# Changing an antibody Fv against a PqqD family protein

The target was a PqqD family protein: MSSIGWCRHFSDPALEVAVRVRPTPGVVAAAVDADGCLELRADYVAGSGRFRCGPVGTAMWIVLRRHDGDAGIAADTLAKLWNTAPENARADLDIWVEEMRDAGLLCVQPAP

The starting Fv, with VH and VL each numbered sequentially, was: VH: EVQLVESGGGLVQPGGSLRLSCAASGFTFNNYRIHWVRQAPGKGLEWVASILPAGGRTSYADSVKGRFTISADTSKNTAYLQMNSLRAEDTAVYYCARRFRGAFLYWGQGTLVTVSS VL: DIQMTQSPSSLSASVGDRVTITCRASQSIYNYLAWYQQKPGKAPKLLIYSASTLQSGVPSRFSGSRSGTDFTLTISSLQPEDFATYYCQQDLVLPFTFGQGTKVEIK

Structure prediction before any mutation:
Amino acid sequence: MSSIGWCRHFSDPALEVAVRVRPTPGVVAAAVDADGCLELRADYVAGSGRFRCGPVGTAMWIVLRRHDGDAGIAADTLAKLWNTAPENARADLDIWVEEMRDAGLLCVQPAP
Amino acid sequence: EVQLVESGGGLVQPGGSLRLSCAASGFTFNNYRIHWVRQAPGKGLEWVASILPAGGRTSYADSVKGRFTISADTSKNTAYLQMNSLRAEDTAVYYCARRFRGAFLYWGQGTLVTVSS
Amino acid sequence: DIQMTQSPSSLSASVGDRVTITCRASQSIYNYLAWYQQKPGKAPKLLIYSASTLQSGVPSRFSGSRSGTDFTLTISSLQPEDFATYYCQQDLVLPFTFGQGTKVEIK
Repeated sequence: MSSIGWCRHFSDPALEVAVRVRPTPGVVAAAVDADGCLELRADYVAGSGRFRCGPVGTAMWIVLRRHDGDAGIAADTLAKLWNTAPENARADLDIWVEEMRDAGLLCVQPAP
Repeated sequence: EVQLVESGGGLVQPGGSLRLSCAASGFTFNNYRIHWVRQAPGKGLEWVASILPAGGRTSYADSVKGRFTISADTSKNTAYLQMNSLRAEDTAVYYCARRFRGAFLYWGQGTLVTVSS
Repeated sequence: DIQMTQSPSSLSASVGDRVTITCRASQSIYNYLAWYQQKPGKAPKLLIYSASTLQSGVPSRFSGSRSGTDFTLTISSLQPEDFATYYCQQDLVLPFTFGQGTKVEIK
């Protein structure tokens, strides 16, 4: 059974030092358009859907990918970009990440 | 204000069918999964199914796979759970729910389905 | 599937008591654990998400903690309105799974 967009669970508590938030397998991104928006395509089931990120979500996606899914580093980078406190950027990123996980576009994986 | 309202519960014989509705308001319906979670009388909670209305993406618990179908009508902001081949063990209160910040924050009031001869 | 084993299945306590409920995951779920309170005839109410973060509007007598795959919900001073059943839930992967519940009865 395919669970659209949800990652396999992690089974080793001894390796629970850090996690990465990465695109769910089969999710691909198109180039950023003129409005600053990214389109994501999830092709892990026949009849793929398309998901468009607004400018804020696009920035979060790009920065998260730049840092290989390290939400802490991504939040620090976003805080500088947005000229806001790191804890504000982290709270916003966490909300967005959970929405993307619920949509099946991001999943939690162990650090390398 | 996020609201979820279930309807369509009732009494049905084994092998019968029933369709539940979950009317949603207060959020962009297309962007969030609607989940069904059920609770048999005097028992715990069991996740049943979910749909992301954008793209119609579904997932099912093994206990209902092949018998239940979840769907959504974005023009009505409503998700549906079509339950076929009902069994006594499907007797439960059925909740629709939505996640926020990694947990089920929003729940409907529930609708009771009784499968009995 | 990830099994959530909750204990005790029930307990009786007096107003003012410290109450502790535990939940064990069958494998690592990191901090992806929520706690819910449910009163008879009502939908579950979110108390704690991400293992230890208190949901808005929830009294500060509730707290959550984690040690590896063991999770604890604590009520520091039990109140009459805390008579309810409590559930843990893993939020890491589908199928989402719940503990079997802990019924708290006030003496």

All structures and effects on binding below were computed, so they are plausible estimates rather than measurements.

## VH A54Q, VH R99T and VL N31L

VH R99, in CDR-H3, formed salt bridges with target E98 and D102, whereas VH A54 and VL N31 had no consistent partners. Carrying VH A54Q, VH R99T and VL N31L, the binder was predicted to attach far less firmly, and the start remained the working design. No reliable pose emerged. Removing a positive charge beside two carboxylates was a plausible cause, but the changes were not tested separately.

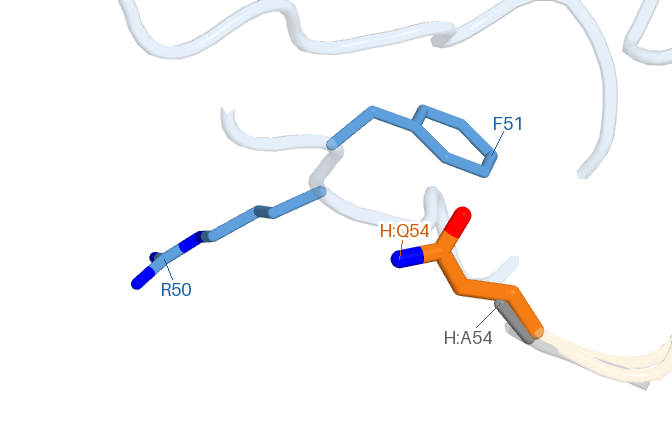
VH A54Q laid onto the earlier pose near target R50 and F51, with the old side chain gray, the new one orange and target residues blue. The close-ups each come from a single predicted structure, whose polar contacts are dashed; a bond that most other predictions lack is treated as absent in the text.

## VH G55I

VH G55, in CDR-H2, made no lasting contact with the target. G55I made predicted binding stronger and entered the working design. The isoleucine lay against target R41, A42 and F51, while VH N31 also reached target F51 and VH L52 reached target L105. The added nonpolar burial probably outweighed the losses, which included the salt bridge from VH R99 to target E98.

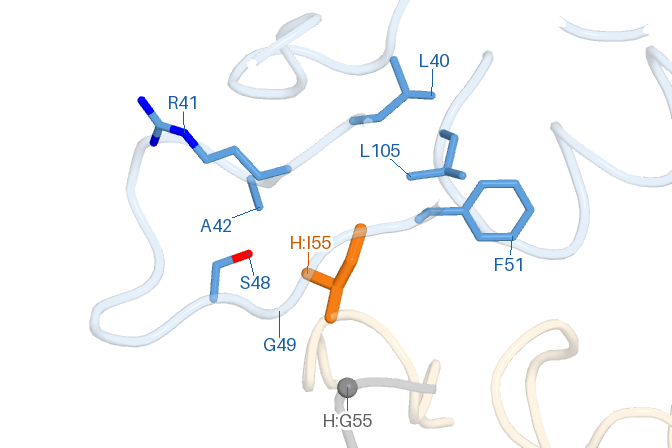
VH G55I among target R41, A42, F51 and L105.

## VH S59N

VH S59, further along CDR-H2, had no regular partner. Carrying S59N, the variant was expected to bind much like the working design, and the change was dropped. The asparagine found no partner either, which probably explained the indifference, although VH R57 stopped resting against target G5.

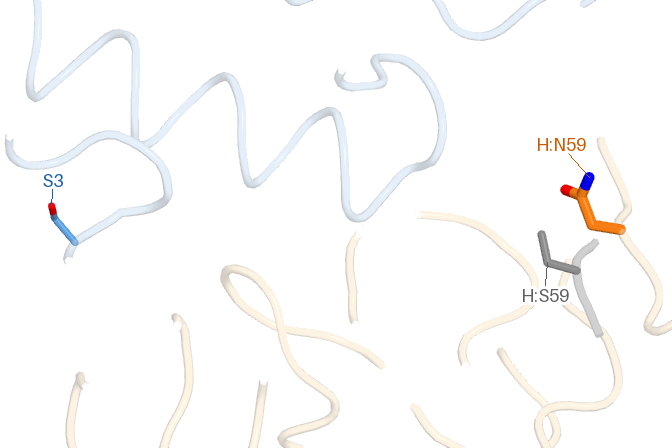
VH S59N near target S3.

## VL L92F

VL L92, in CDR-L3, touched target F10 and V108, and its backbone hydrogen-bonded to target R101. With L92F, the binder was predicted to attach about as firmly, so leucine stayed. Phenylalanine lost target F10 but preserved the other contacts, suggesting that another large nonpolar side chain could serve here.

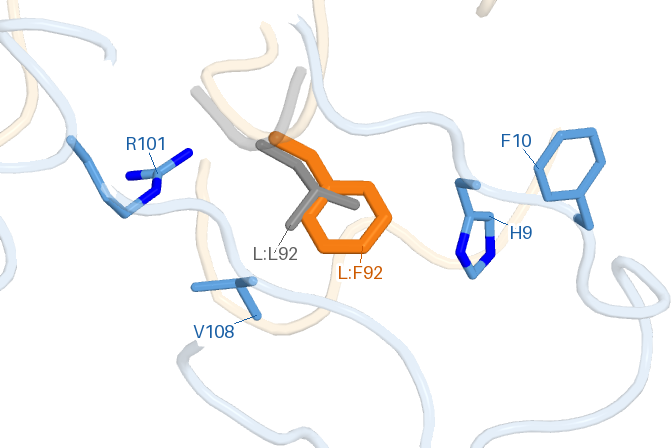
VL L92F beside target F10, R101 and V108.

## VL D91Y

VL D91, in CDR-L3, held target R101 through a salt bridge and a backbone hydrogen bond, while lying near the negative target E98. D91Y weakened modelled binding and was discarded. Tyrosine retained only the backbone bond. Pairing with the arginine was apparently worth more than relief from repulsion by the glutamate.

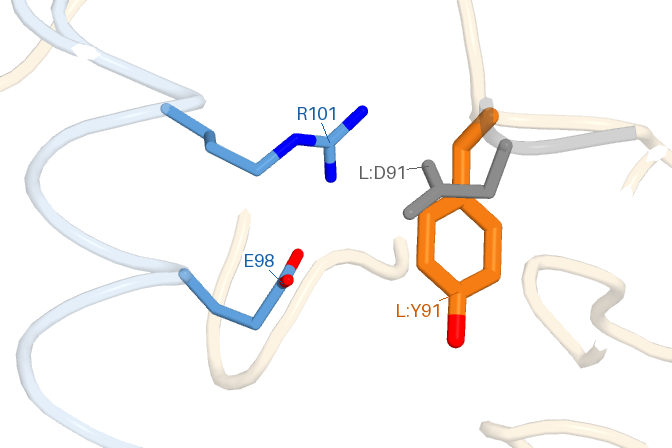
VL D91Y with target E98 and R101.

## VL Y32T

VL Y32, in CDR-L1, rested against target R101 and V108. Carrying Y32T, the variant was predicted to be a far weaker binder than the working design and was set aside. It could not be placed reliably on the target, so its contacts were unknown. Threonine was probably too short to cover the surface spanned by the aromatic ring.

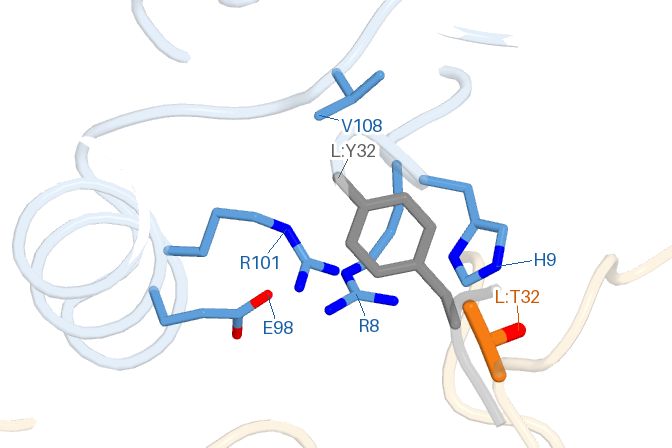
VL Y32T near target E98, R101 and V108.

## VH S59I

S59I put a branched, nonpolar side chain in place of the unengaged VH S59. The binder was expected to attach with roughly equal firmness, and serine was retained. Isoleucine made no stable contact, so its hydrophobicity probably went unused. Elsewhere, VH I55 gained a backbone hydrogen bond with target G49, and VL Y32 lost touch with target V108.

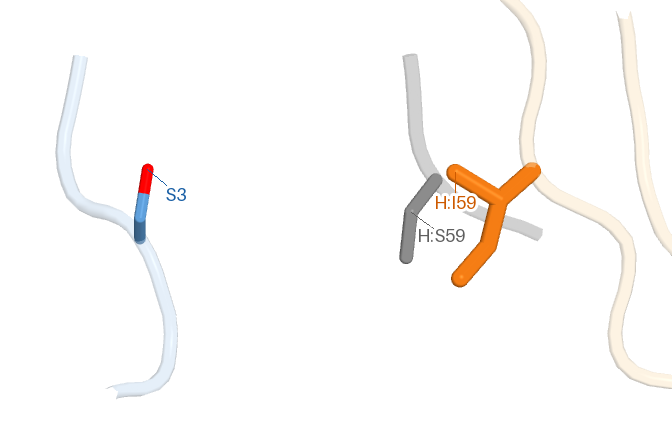
VH S59I near target S3.

## VL Y30K

VL Y30, in CDR-L1, lay against target F10, E16 and V19 and hydrogen-bonded to the backbone of target V17. Y30K made computed binding weaker and was not kept. Lysine still touched target F10, E16 and V19, but lost the hydrogen bond and formed no salt bridge with the glutamate. A ring bearing a hydroxyl seemed to suit this patch better than a flexible cation.

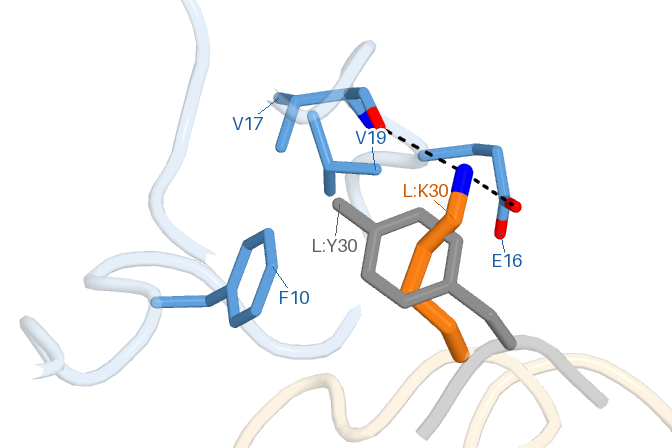
VL Y30K among target F10, E16, V17 and V19.

## VH R57Q

VH R57, in CDR-H2, touched target G5 and Y44, hydrogen-bonding to the glycine's backbone and to the tyrosine. Carrying R57Q, the variant was predicted to be a far stronger binder and became the working design. Glutamine kept only the bond to target Y44, and VL F96 left target W6, but VH I55 now also lay against target G49 and R50. A shorter, neutral residue may have let the loop settle better, though the contacts did not fully explain so large a gain.

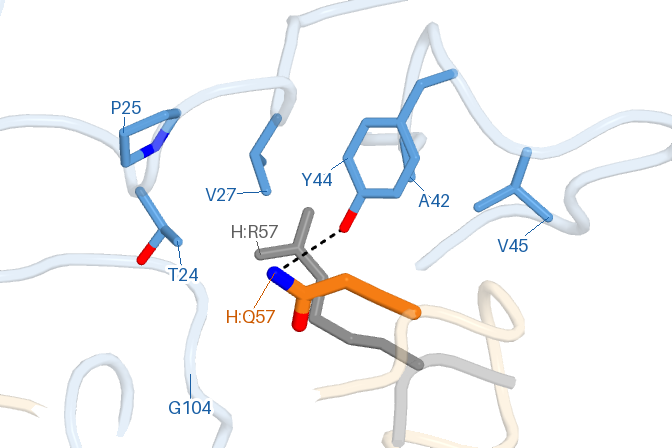
VH R57Q with target A42, Y44, V45 and G104.

## VH G56Y, VH S59N and VL Q27T

VH G56 only grazed target V45, while VH S59 and the CDR-L1 residue VL Q27 had no steady partners. Carrying VH G56Y, VH S59N and VL Q27T, the binder was predicted to attach more firmly, and all three changes were carried forward.

VH Y56 still only grazed target V45, but VL T27 hydrogen-bonded to the backbone of target S11. VH N59 bonded to the backbone of target G5 and joined framework residue VH W47 against target W6, while VH Q57 lost its bond to target Y44. The new contacts probably helped, but no single change could be credited, and VH S59N alone had made little predicted difference in an earlier background.

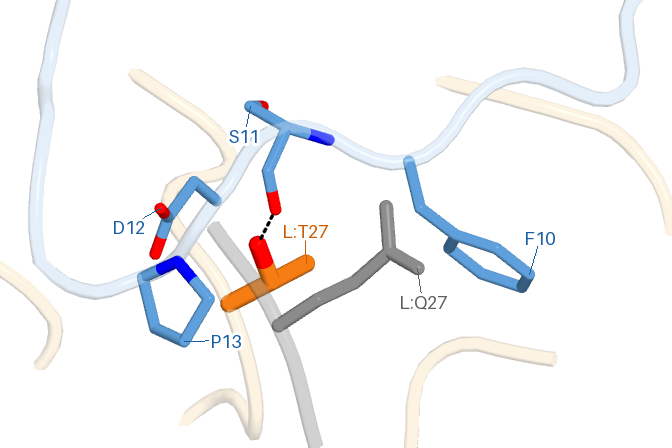
VL Q27T beside target F10, S11, D12 and P13.

## VH N59L, VL L92M and VL L94F

VH N59 and VL L94 both touched target W6 and bonded to the backbone of target G5 and C7, respectively. VL L92 contacted target R101 and V108. Together, VH N59L, VL L92M and VL L94F weakened predicted binding and were rejected. Methionine preserved the old contacts, but VH L59 and VL F94 disengaged, and VH W47 lost target W6. Disruption around that tryptophan was the likeliest cause.

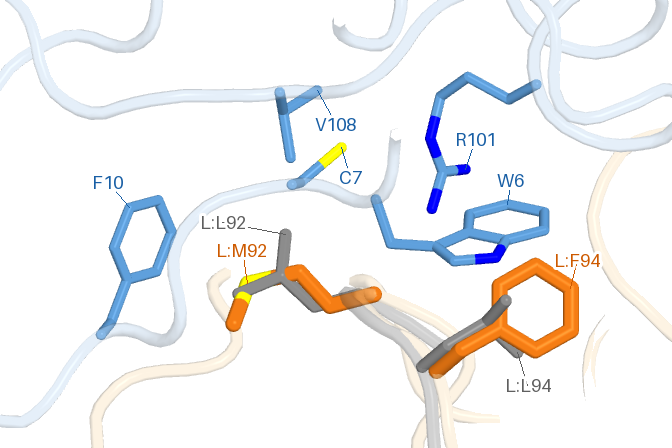
VL L92M and VL L94F near target W6, C7, R101 and V108.

## VH L52I, VH N59K and VL S28A

VH L52, in CDR-H2, touched target A103 and L105, VH N59 engaged target G5 and W6, and VL S28, in CDR-L1, hydrogen-bonded to target E16. With VH L52I, VH N59K and VL S28A, the variant was expected to be a much weaker binder than the working design, which stood unchanged. The pose shifted, VH I52 reached only target A103, and the other two residues lost their partners. These combined losses probably accounted for the decline, in unknown shares.

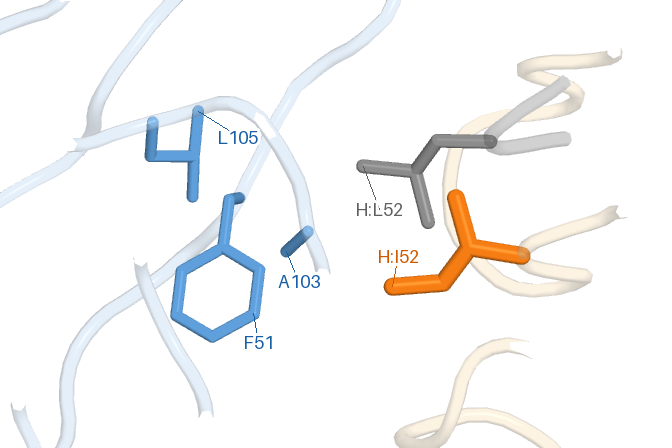
VH L52I with target F51, A103 and L105.

## VL Y30L, VL Y32S and VL V93I

VL Y30 engaged target E16, V17 and V19, VL Y32 covered target R101 and V108, and VL V93 touched target C7. Carrying Y30L, Y32S and V93I, the binder was predicted to attach far less firmly, and none was kept. In an altered pose, VL L30 touched target V17 and V19 without a hydrogen bond, VL S32 had no partner, and VL I93 merely brushed target V108. Losing both tyrosines was a likely cause, consistent with the single changes at those positions.

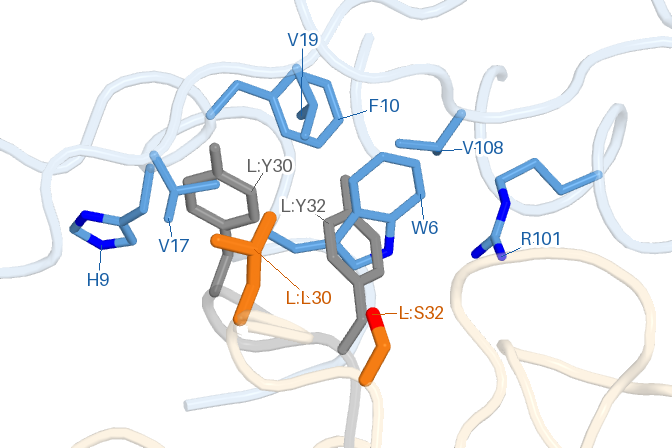
VL Y30L and VL Y32S near target V17, V19, R101 and V108.

## VH H35N

VH H35, in CDR-H1, made only glancing contact with target D102 in the working design. H35N left computed binding essentially unchanged and was not adopted. Asparagine made no lasting contact, but there had probably been little to lose.

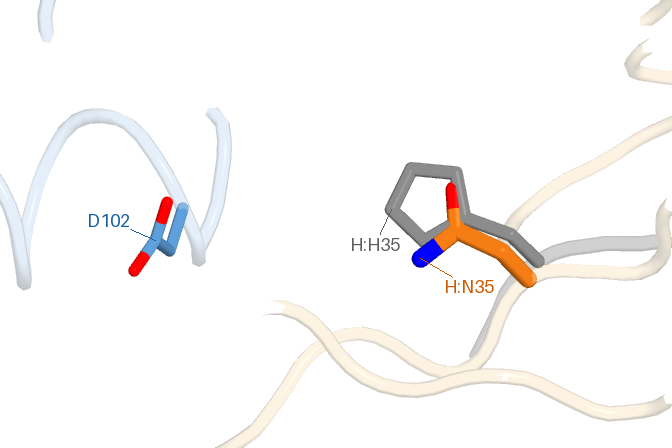
VH H35N near target D102.

## VH N31W

VH N31, also in CDR-H1, rested against target F51. Carrying N31W, the variant was predicted to be a far weaker binder than the working design, so asparagine stayed. Tryptophan spread over target G49, R50, F51 and L105, but the pose moved, separating VH R33 from target A103 and VH W47 from target W6. The bulky ring apparently gained local contact at the expense of the wider fit.

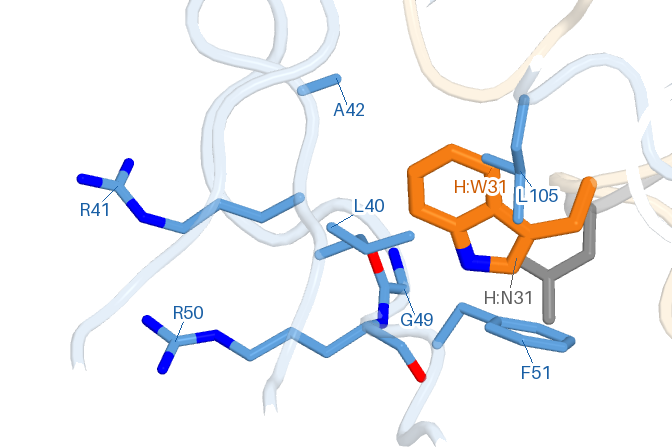
VH N31W near target G49, R50, F51 and L105, with the old binder laid onto the new pose.

## The design with VH G55I, G56Y, R57Q and S59N and VL Q27T

The best design overall combined these five changes: VH: EVQLVESGGGLVQPGGSLRLSCAASGFTFNNYRIHWVRQAPGKGLEWVASILPAIYQTNYADSVKGRFTISADTSKNTAYLQMNSLRAEDTAVYYCARRFRGAFLYWGQGTLVTVSS VL: DIQMTQSPSSLSASVGDRVTITCRASTSIYNYLAWYQQKPGKAPKLLIYSASTLQSGVPSRFSGSRSGTDFTLTISSLQPEDFATYYCQQDLVLPFTFGQGTKVEIK

It was predicted to bind far more strongly than the start, with a confidently modelled interface.

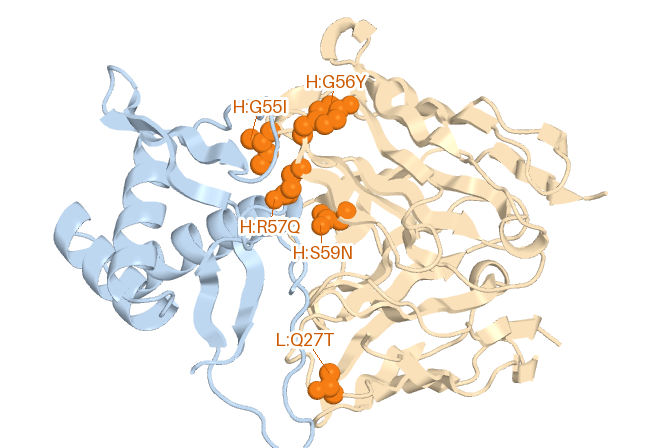
The whole final complex, with the target pale blue, the binder pale orange and the changed side chains as orange spheres.

In CDR-H2, the predictions favored nonpolar isoleucine at VH 55, against target R41 and G49 to F51, and neutral glutamine over arginine at VH 57. Both preferences rested on single changes. Support for hydrogen-bonding residues at VH 59, VL 27 and VL 28, and for leucines at VH 52 and VL 94, came only from combinations.

The predictions also favored keeping tyrosines at VL 30 and VL 32, against target V19 and V108 respectively, and an acidic VL 91 opposite target R101. A positive VH 99 opposite target D102 was probably useful too. VH 35 and VL 92 tolerated the single changes tried. The changes to avoid were those that removed the CDR-L1 rings, broke those charge pairs, loosened the contacts around target W6, or put a residue as bulky as tryptophan at VH 31.